Q: The target is an aegerolysin-type hemolysin from Sordariomycetidae: MTTATIAHGSVGEAASRSVTILVANFTDDQLELDKESTHLWRGAWGQDTTTPTVIKPGGSVLWRCRSYSVGQGIEGSVTYHFAGEIPHDKARFTWKSRVFGPNKYDAVTSRKECKIAVEGGGGLHALVAFIVATRESG

The starting binder is a nanobody: QVQLVESGGGLVQAGGSLRLSCAASGFTKPIFLMAWYRQAPGKEREWVAAILANGGRPKYADSVKGRFTISRDNAKNTVYLQMNSLKPEDTAVYYCYVLSDRPYWGQGTQVTVSA

A model of the two together, with the target as the first chain:
Amino acid sequence: MTTATIAHGSVGEAASRSVTILVANFTDDQLELDKESTHLWRGAWGQDTTTPTVIKPGGSVLWRCRSYSVGQGIEGSVTYHFAGEIPHDKARFTWKSRVFGPNKYDAVTSRKECKIAVEGGGGLHALVAFIVATRESG
Amino acid sequence: QVQLVESGGGLVQAGGSLRLSCAASGFTKPIFLMAWYRQAPGKEREWVAAILANGGRPKYADSVKGRFTISRDNAKNTVYLQMNSLKPEDTAVYYCYVLSDRPYWGQGTQVTVSA
């Protein structure tokens, strides 16, 4: 029996769908949360989830989003900027778990030297990894 | 449950080589990435090398490029770190890392490089 989760409006119910978002920062620069960029248009933030303010070089973080309503999806976005000198390059992560159709994820960065790999993310209780790394020729 | 078992650490003279291994077991969720980190006394833990589970190119910290090689055996869920041309600055506890449903850390293996 799971411990009841009450933080987001459903009492004593397990989530009908969920997305766990993992971000790994394999660049030399710290990623810092753009506070005004955090959006969760559908769904609720999971209990024990803290939107991290910093992702250190080599660091990894996670957060969870959930829906307790049958027929309600999950959709959100978070933007981080690369710390350091101006201009501020950014990385935006978008996650969608829709009632109809496959889950969708998007990751974009303005830093031309970097790319973001997107791994996993299928299913009702999805697990998706965004891996931010410097482009390398080998 | 989930276990990460490192091996292969030890004492070696500068210029020497060591090969670290990390056997991952007990995972019921996908493994996205395996990596090695290290922590020298009085310093923060730093990443050393990483490899994606799906076979993308390995990534290395600048301090080890050309000297260290990360590889994995997908059939055994085992990651390796071949360390060549070792320097005293490489002395640290080396930690295995796996990103799956959350970050997982090994207990570490000591590598000591004498001058």

Where do they meet?

A: Mostly on the target's strands. Binder F32 lies against target L22, E119, L127 and A129, while binder L33, Y37, W47 and A50 surround target F26. Numbering runs sequentially along each chain, not by an antibody scheme. Every structure and binding outcome here is computed, with nothing measured.

Q: The first step is N54R+P103Q. In CDR2, N54 hydrogen-bonds to target E119; in CDR3, P103 grazes target S60 and L62. What happens?

A: The pair is predicted to be helpful and enters the working design. R54 forms a salt bridge with target E119, and Q103 hydrogen-bonds to the backbone of target S60, which proline cannot do. The nanobody shifts, bringing its L52 and K59 against target F26. Either mutation could be responsible.

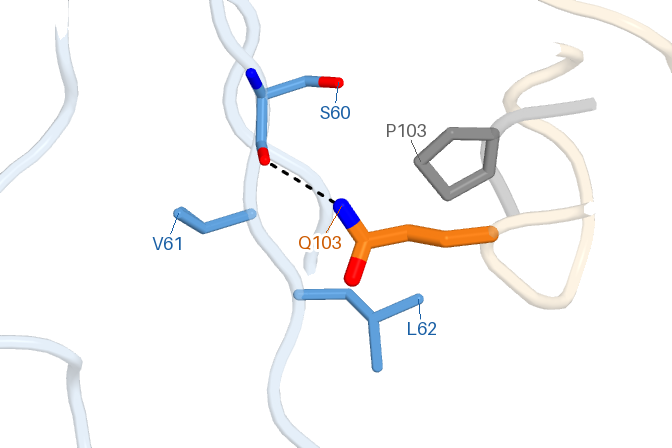
P103Q near target S60, V61 and L62, with the old side chain gray, the new one orange and target residues blue. Throughout, dashed lines are the polar contacts of just the one model drawn; the discussion ignores those that don't recur across predictions.

Q: What about L52V? This CDR2 leucine now touches target F26 and I131.

A: It is predicted to be very harmful, so leucine stays. Valine meets target E119 and I131 but loses F26, and the shifted pose breaks binder K59's salt bridge with target D28. Valine is probably too short to span this hydrophobic patch.

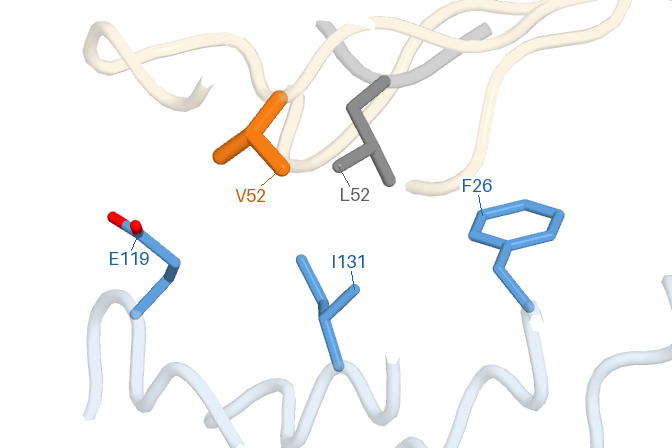
L52V with target F26, E119 and I131.

Q: In CDR3, S100 only brushes target L22 and L127. How does S100F fare?

A: The prediction is strongly harmful, and serine remains. No reliable binding pose emerges, so contacts cannot explain it; the ring may simply not fit this loop.

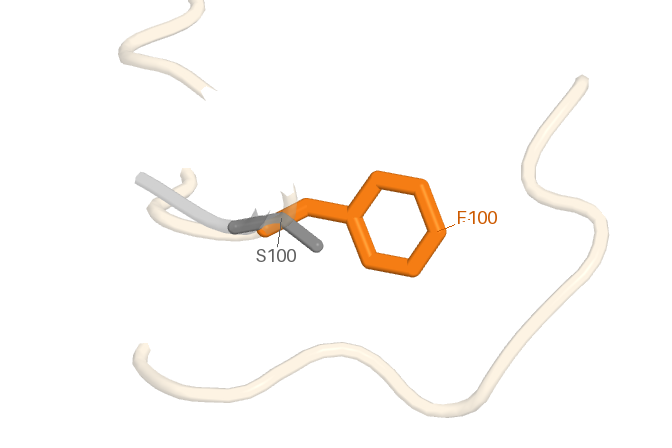
S100F, with no target residue near enough to draw.

Q: Binder R102, also in CDR3, sits near target R64. What does R102N do?

A: This mutation is predicted to be helpful and is carried forward. Asparagine only skims target L62 and R64. The gain may come from separating two positive charges, insofar as this pose holds them close.

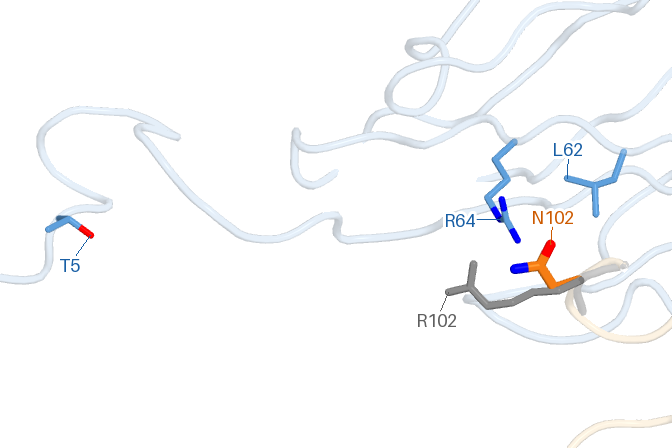
R102N with target T5, L62 and R64.

Q: And F32L, in CDR1, where the ring covers target L22, E119, L127 and A129?

A: That is predicted to be very harmful and is dropped. Leucine retains only target L127, and the nanobody moves, pulling its L52 and K59 off target F26. A broad aromatic ring seems to cover these strands better than a branched chain.

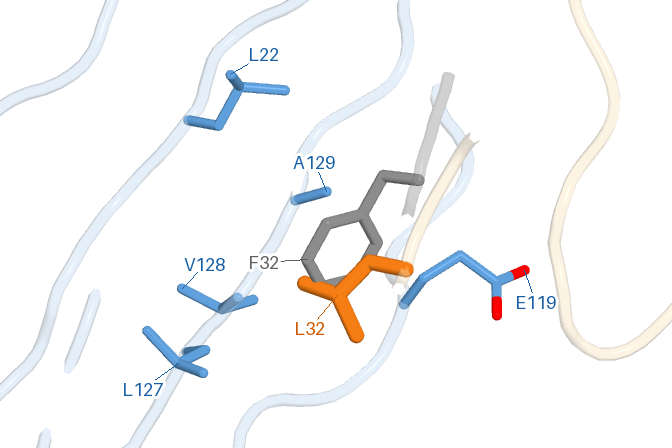
F32L with target L22, E119, L127, V128 and A129.

Q: Take S100G+N102T. S100 lightly touches target L22, as N102 does target L62 and R64.

A: Together they are predicted to be highly harmful, and neither is kept. Both new residues make only faint contacts, but the pose shifts, separating binder F32 from target L22 and binder K59 from target T27 and D28. Glycine may loosen CDR3, though threonine could also be responsible.

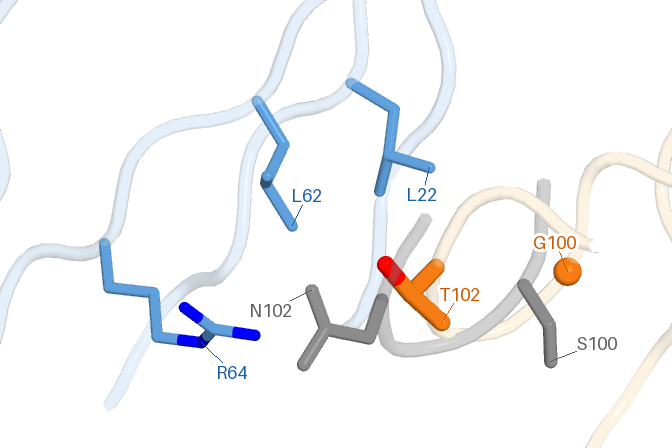
S100G+N102T with target L22, L62 and R64.

Q: K29 in CDR1 rests against target L127. What comes of K29S?

A: It is predicted to be harmless but no improvement, so the working design keeps lysine. Serine hardly reaches target L127, suggesting that this lysine contact contributes little.

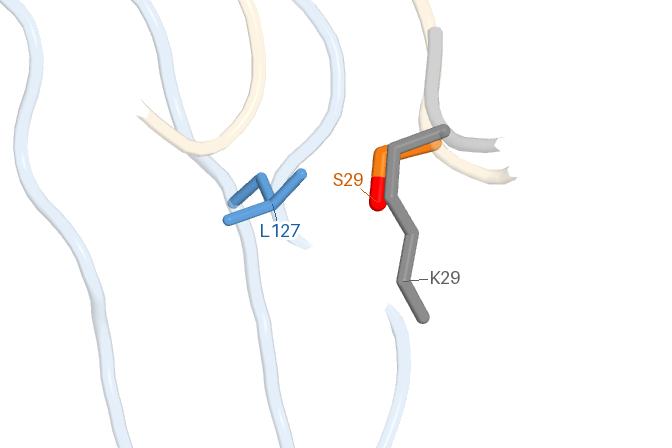
K29S with target L127.

Q: How about L99M? This CDR3 leucine sits against target L22 and S60.

A: The swap is predicted to be very harmful, and leucine stays. Methionine holds target L22 but loses S60, and the altered pose costs contacts at target F26, T27 and D28. Leucine's branched shape may seat the nanobody in a way that flexible methionine cannot.

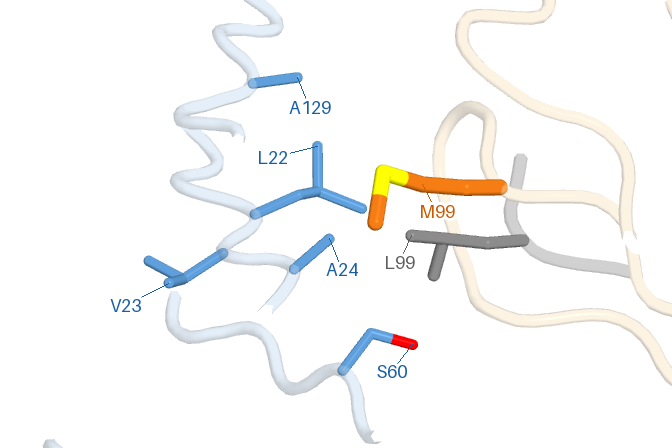
L99M with target L22, V23, A24, S60 and A129.

Q: Consider F32Y+L33N in CDR1. F32 covers target L22, E119, L127 and A129, and L33 touches target F26.

A: This step is predicted to be harmful and is set aside. Tyrosine keeps the ring's contacts except target E119. Asparagine still meets target F26 and hydrogen-bonds to target S60, but the pose shifts and binder Q103 loses its own bond there. The new bond may not repay those losses; the two mutations' effects cannot be separated.

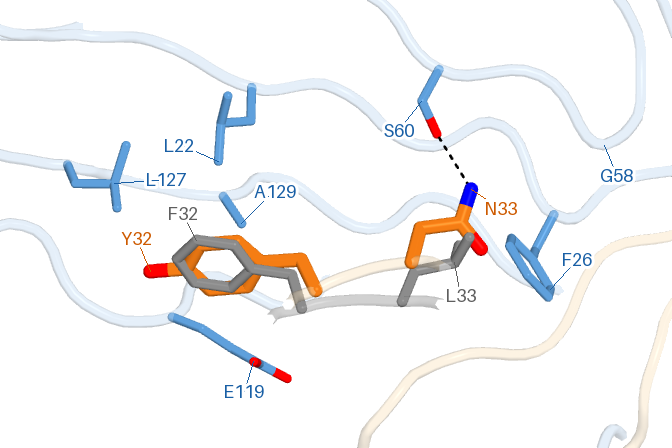
F32Y+L33N with target L22, F26, G58, S60, E119, L127 and A129.

Q: Binder P58 in CDR2 has no consistent target contact. What does P58T bring?

A: It is predicted to be helpful and joins the working design. Threonine merely grazes target F26, but neighboring binder R57 gains packing against target F26, a hydrogen bond to the backbone of target T134 and a salt bridge with target E136. Binder R54 loses its salt bridge with target E119. Removing proline plausibly lets the loop place R57 better.

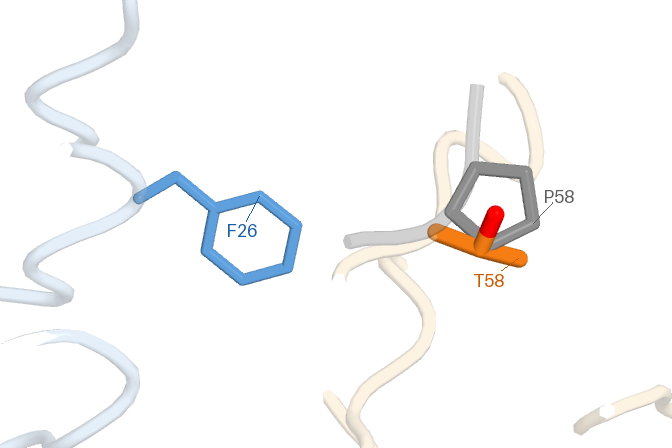
P58T with target F26.

Q: And Q103M? The glutamine bonds to the backbone of target S60 and leans on target L62.

A: The prediction is harmless, without gain, so glutamine remains. Methionine keeps the packing and gives up the hydrogen bond, which suggests that the bond is dispensable or offset by a more hydrophobic contact.

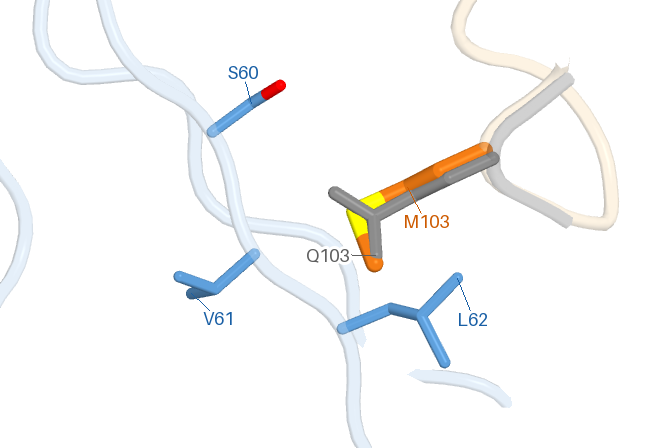
Q103M with target S60, V61 and L62.

Q: What does K29S do now that T58 is present, with K29 still on target L127?

A: Again it is predicted to be harmless, and it is not adopted. Serine's contact is faint, supporting the idea that this lysine is optional.

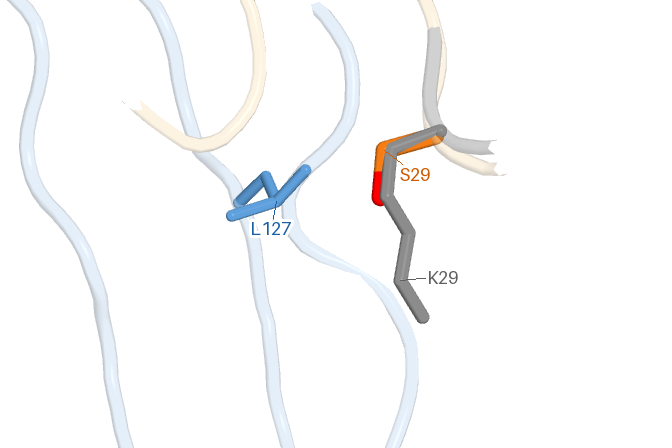
K29S beside target L127.

Q: What of L33D+L99Y? L33 contacts target F26, and L99 contacts target L22 and S60.

A: The combination is predicted to be severely harmful, so both leucines stay. There is no trustworthy pose to interpret. A charge beside target F26, a bulky ring at binder position 99, or both could be the cause.

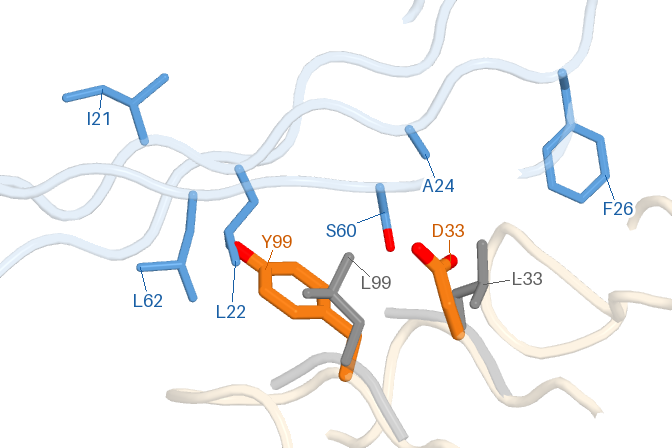
L33D+L99Y laid onto the earlier design's pose, with target I21, L22, A24, F26, S60 and L62.

Q: S100 still just brushes target L22. How does S100P turn out?

A: Proline is predicted to be very harmful and is discarded. It skims target L22 and L127, while binder K29, R57 and Q103 lose their packing on target L127, F26 and L62, respectively. Given the phenylalanine and glycine variants too, serine may support a loop shape sensitive to both bulk and backbone freedom.

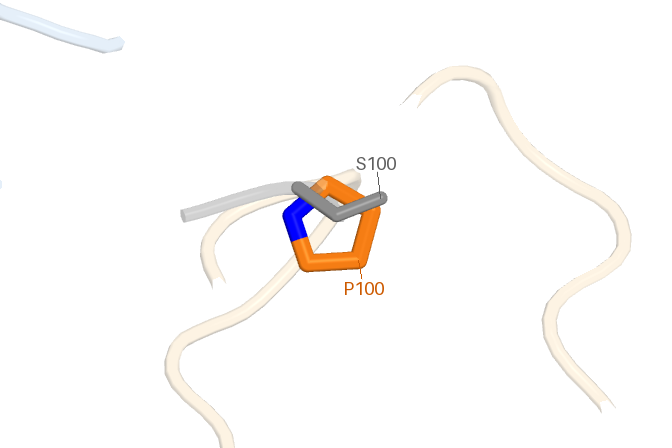
S100P, with no target residue near enough to draw.

Q: And K29S+N102R? K29 lies on target L127, and N102 grazes target L62 and R64.

A: The pair is predicted to be harmless, leaving the working design unchanged. Both new residues touch those same partners only lightly. Arginine returns without evident cost, so any repulsion from target R64 seems to depend on the surrounding design.

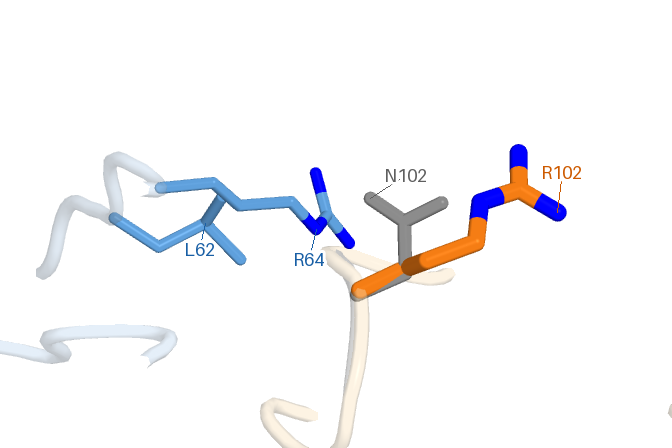
N102R with target L62 and R64.

Q: How does L33V+K59Q fare? Both old residues touch target F26, and K59 in CDR2 also contacts target T27 and forms a salt bridge with target D28.

A: It is predicted to be strongly harmful and is not kept. Both replacements still reach target F26, but glutamine loses target T27 and D28, and binder D62 ends up near the like-charged target D28. Losing the positive charge is a plausible cause, though valine may contribute.

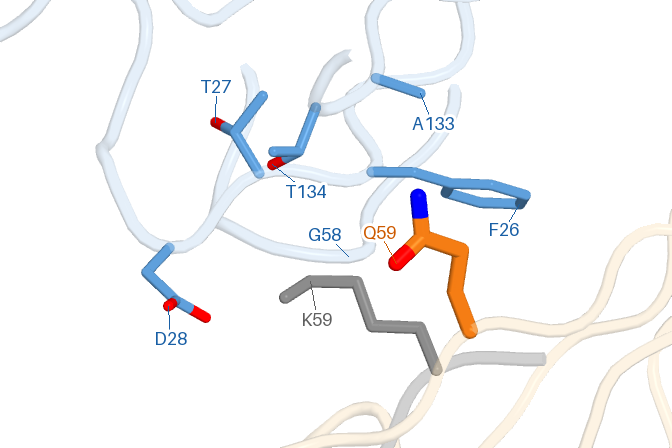
K59Q with target F26, T27, D28, G58, A133 and T134.

Q: Which design is best overall?

A: The one carrying N54R+P58T+R102N+P103Q, predicted to be far better than the start: QVQLVESGGGLVQAGGSLRLSCAASGFTKPIFLMAWYRQAPGKEREWVAAILARGGRTKYADSVKGRFTISRDNAKNTVYLQMNSLKPEDTAVYYCYVLSDNQYWGQGTQVTVSA

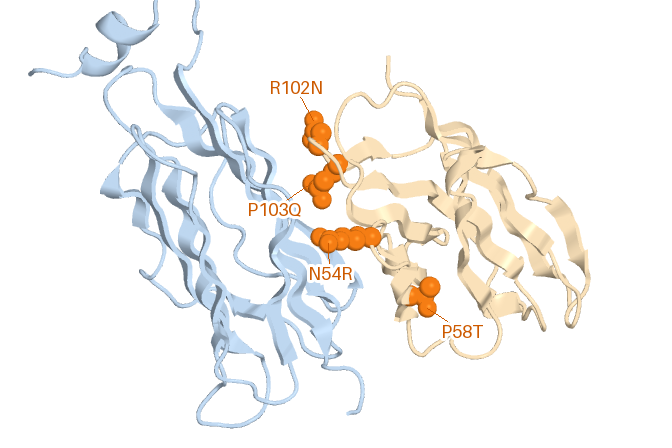
The whole final complex, with the target pale blue, the binder pale orange and side chains that differ from the start as orange spheres.

Q: What does this target want from a binder?

A: The predictions favor closely fitted hydrophobic packing with charged partners around it. Binder F32's aromatic ring and L99's branched chain cover the patch around target L22, while binder L33, A50 and L52 meet target F26. Positive binder R57 and K59 touch that ring too and pair with target E136 and D28, and framework E44 pairs with target K56.

They also favor serine at binder position 100 and threonine over proline at 58, probably for loop shape. Binder position 29 accepts lysine or serine, and 103 accepts glutamine or methionine against target L62.

They argue against shrinking binder F32 or L52, reshaping L99, or putting a bulky ring or proline at 100. Making binder L33 polar or removing K59's charge also looks unfavorable, though that evidence comes only from paired mutations.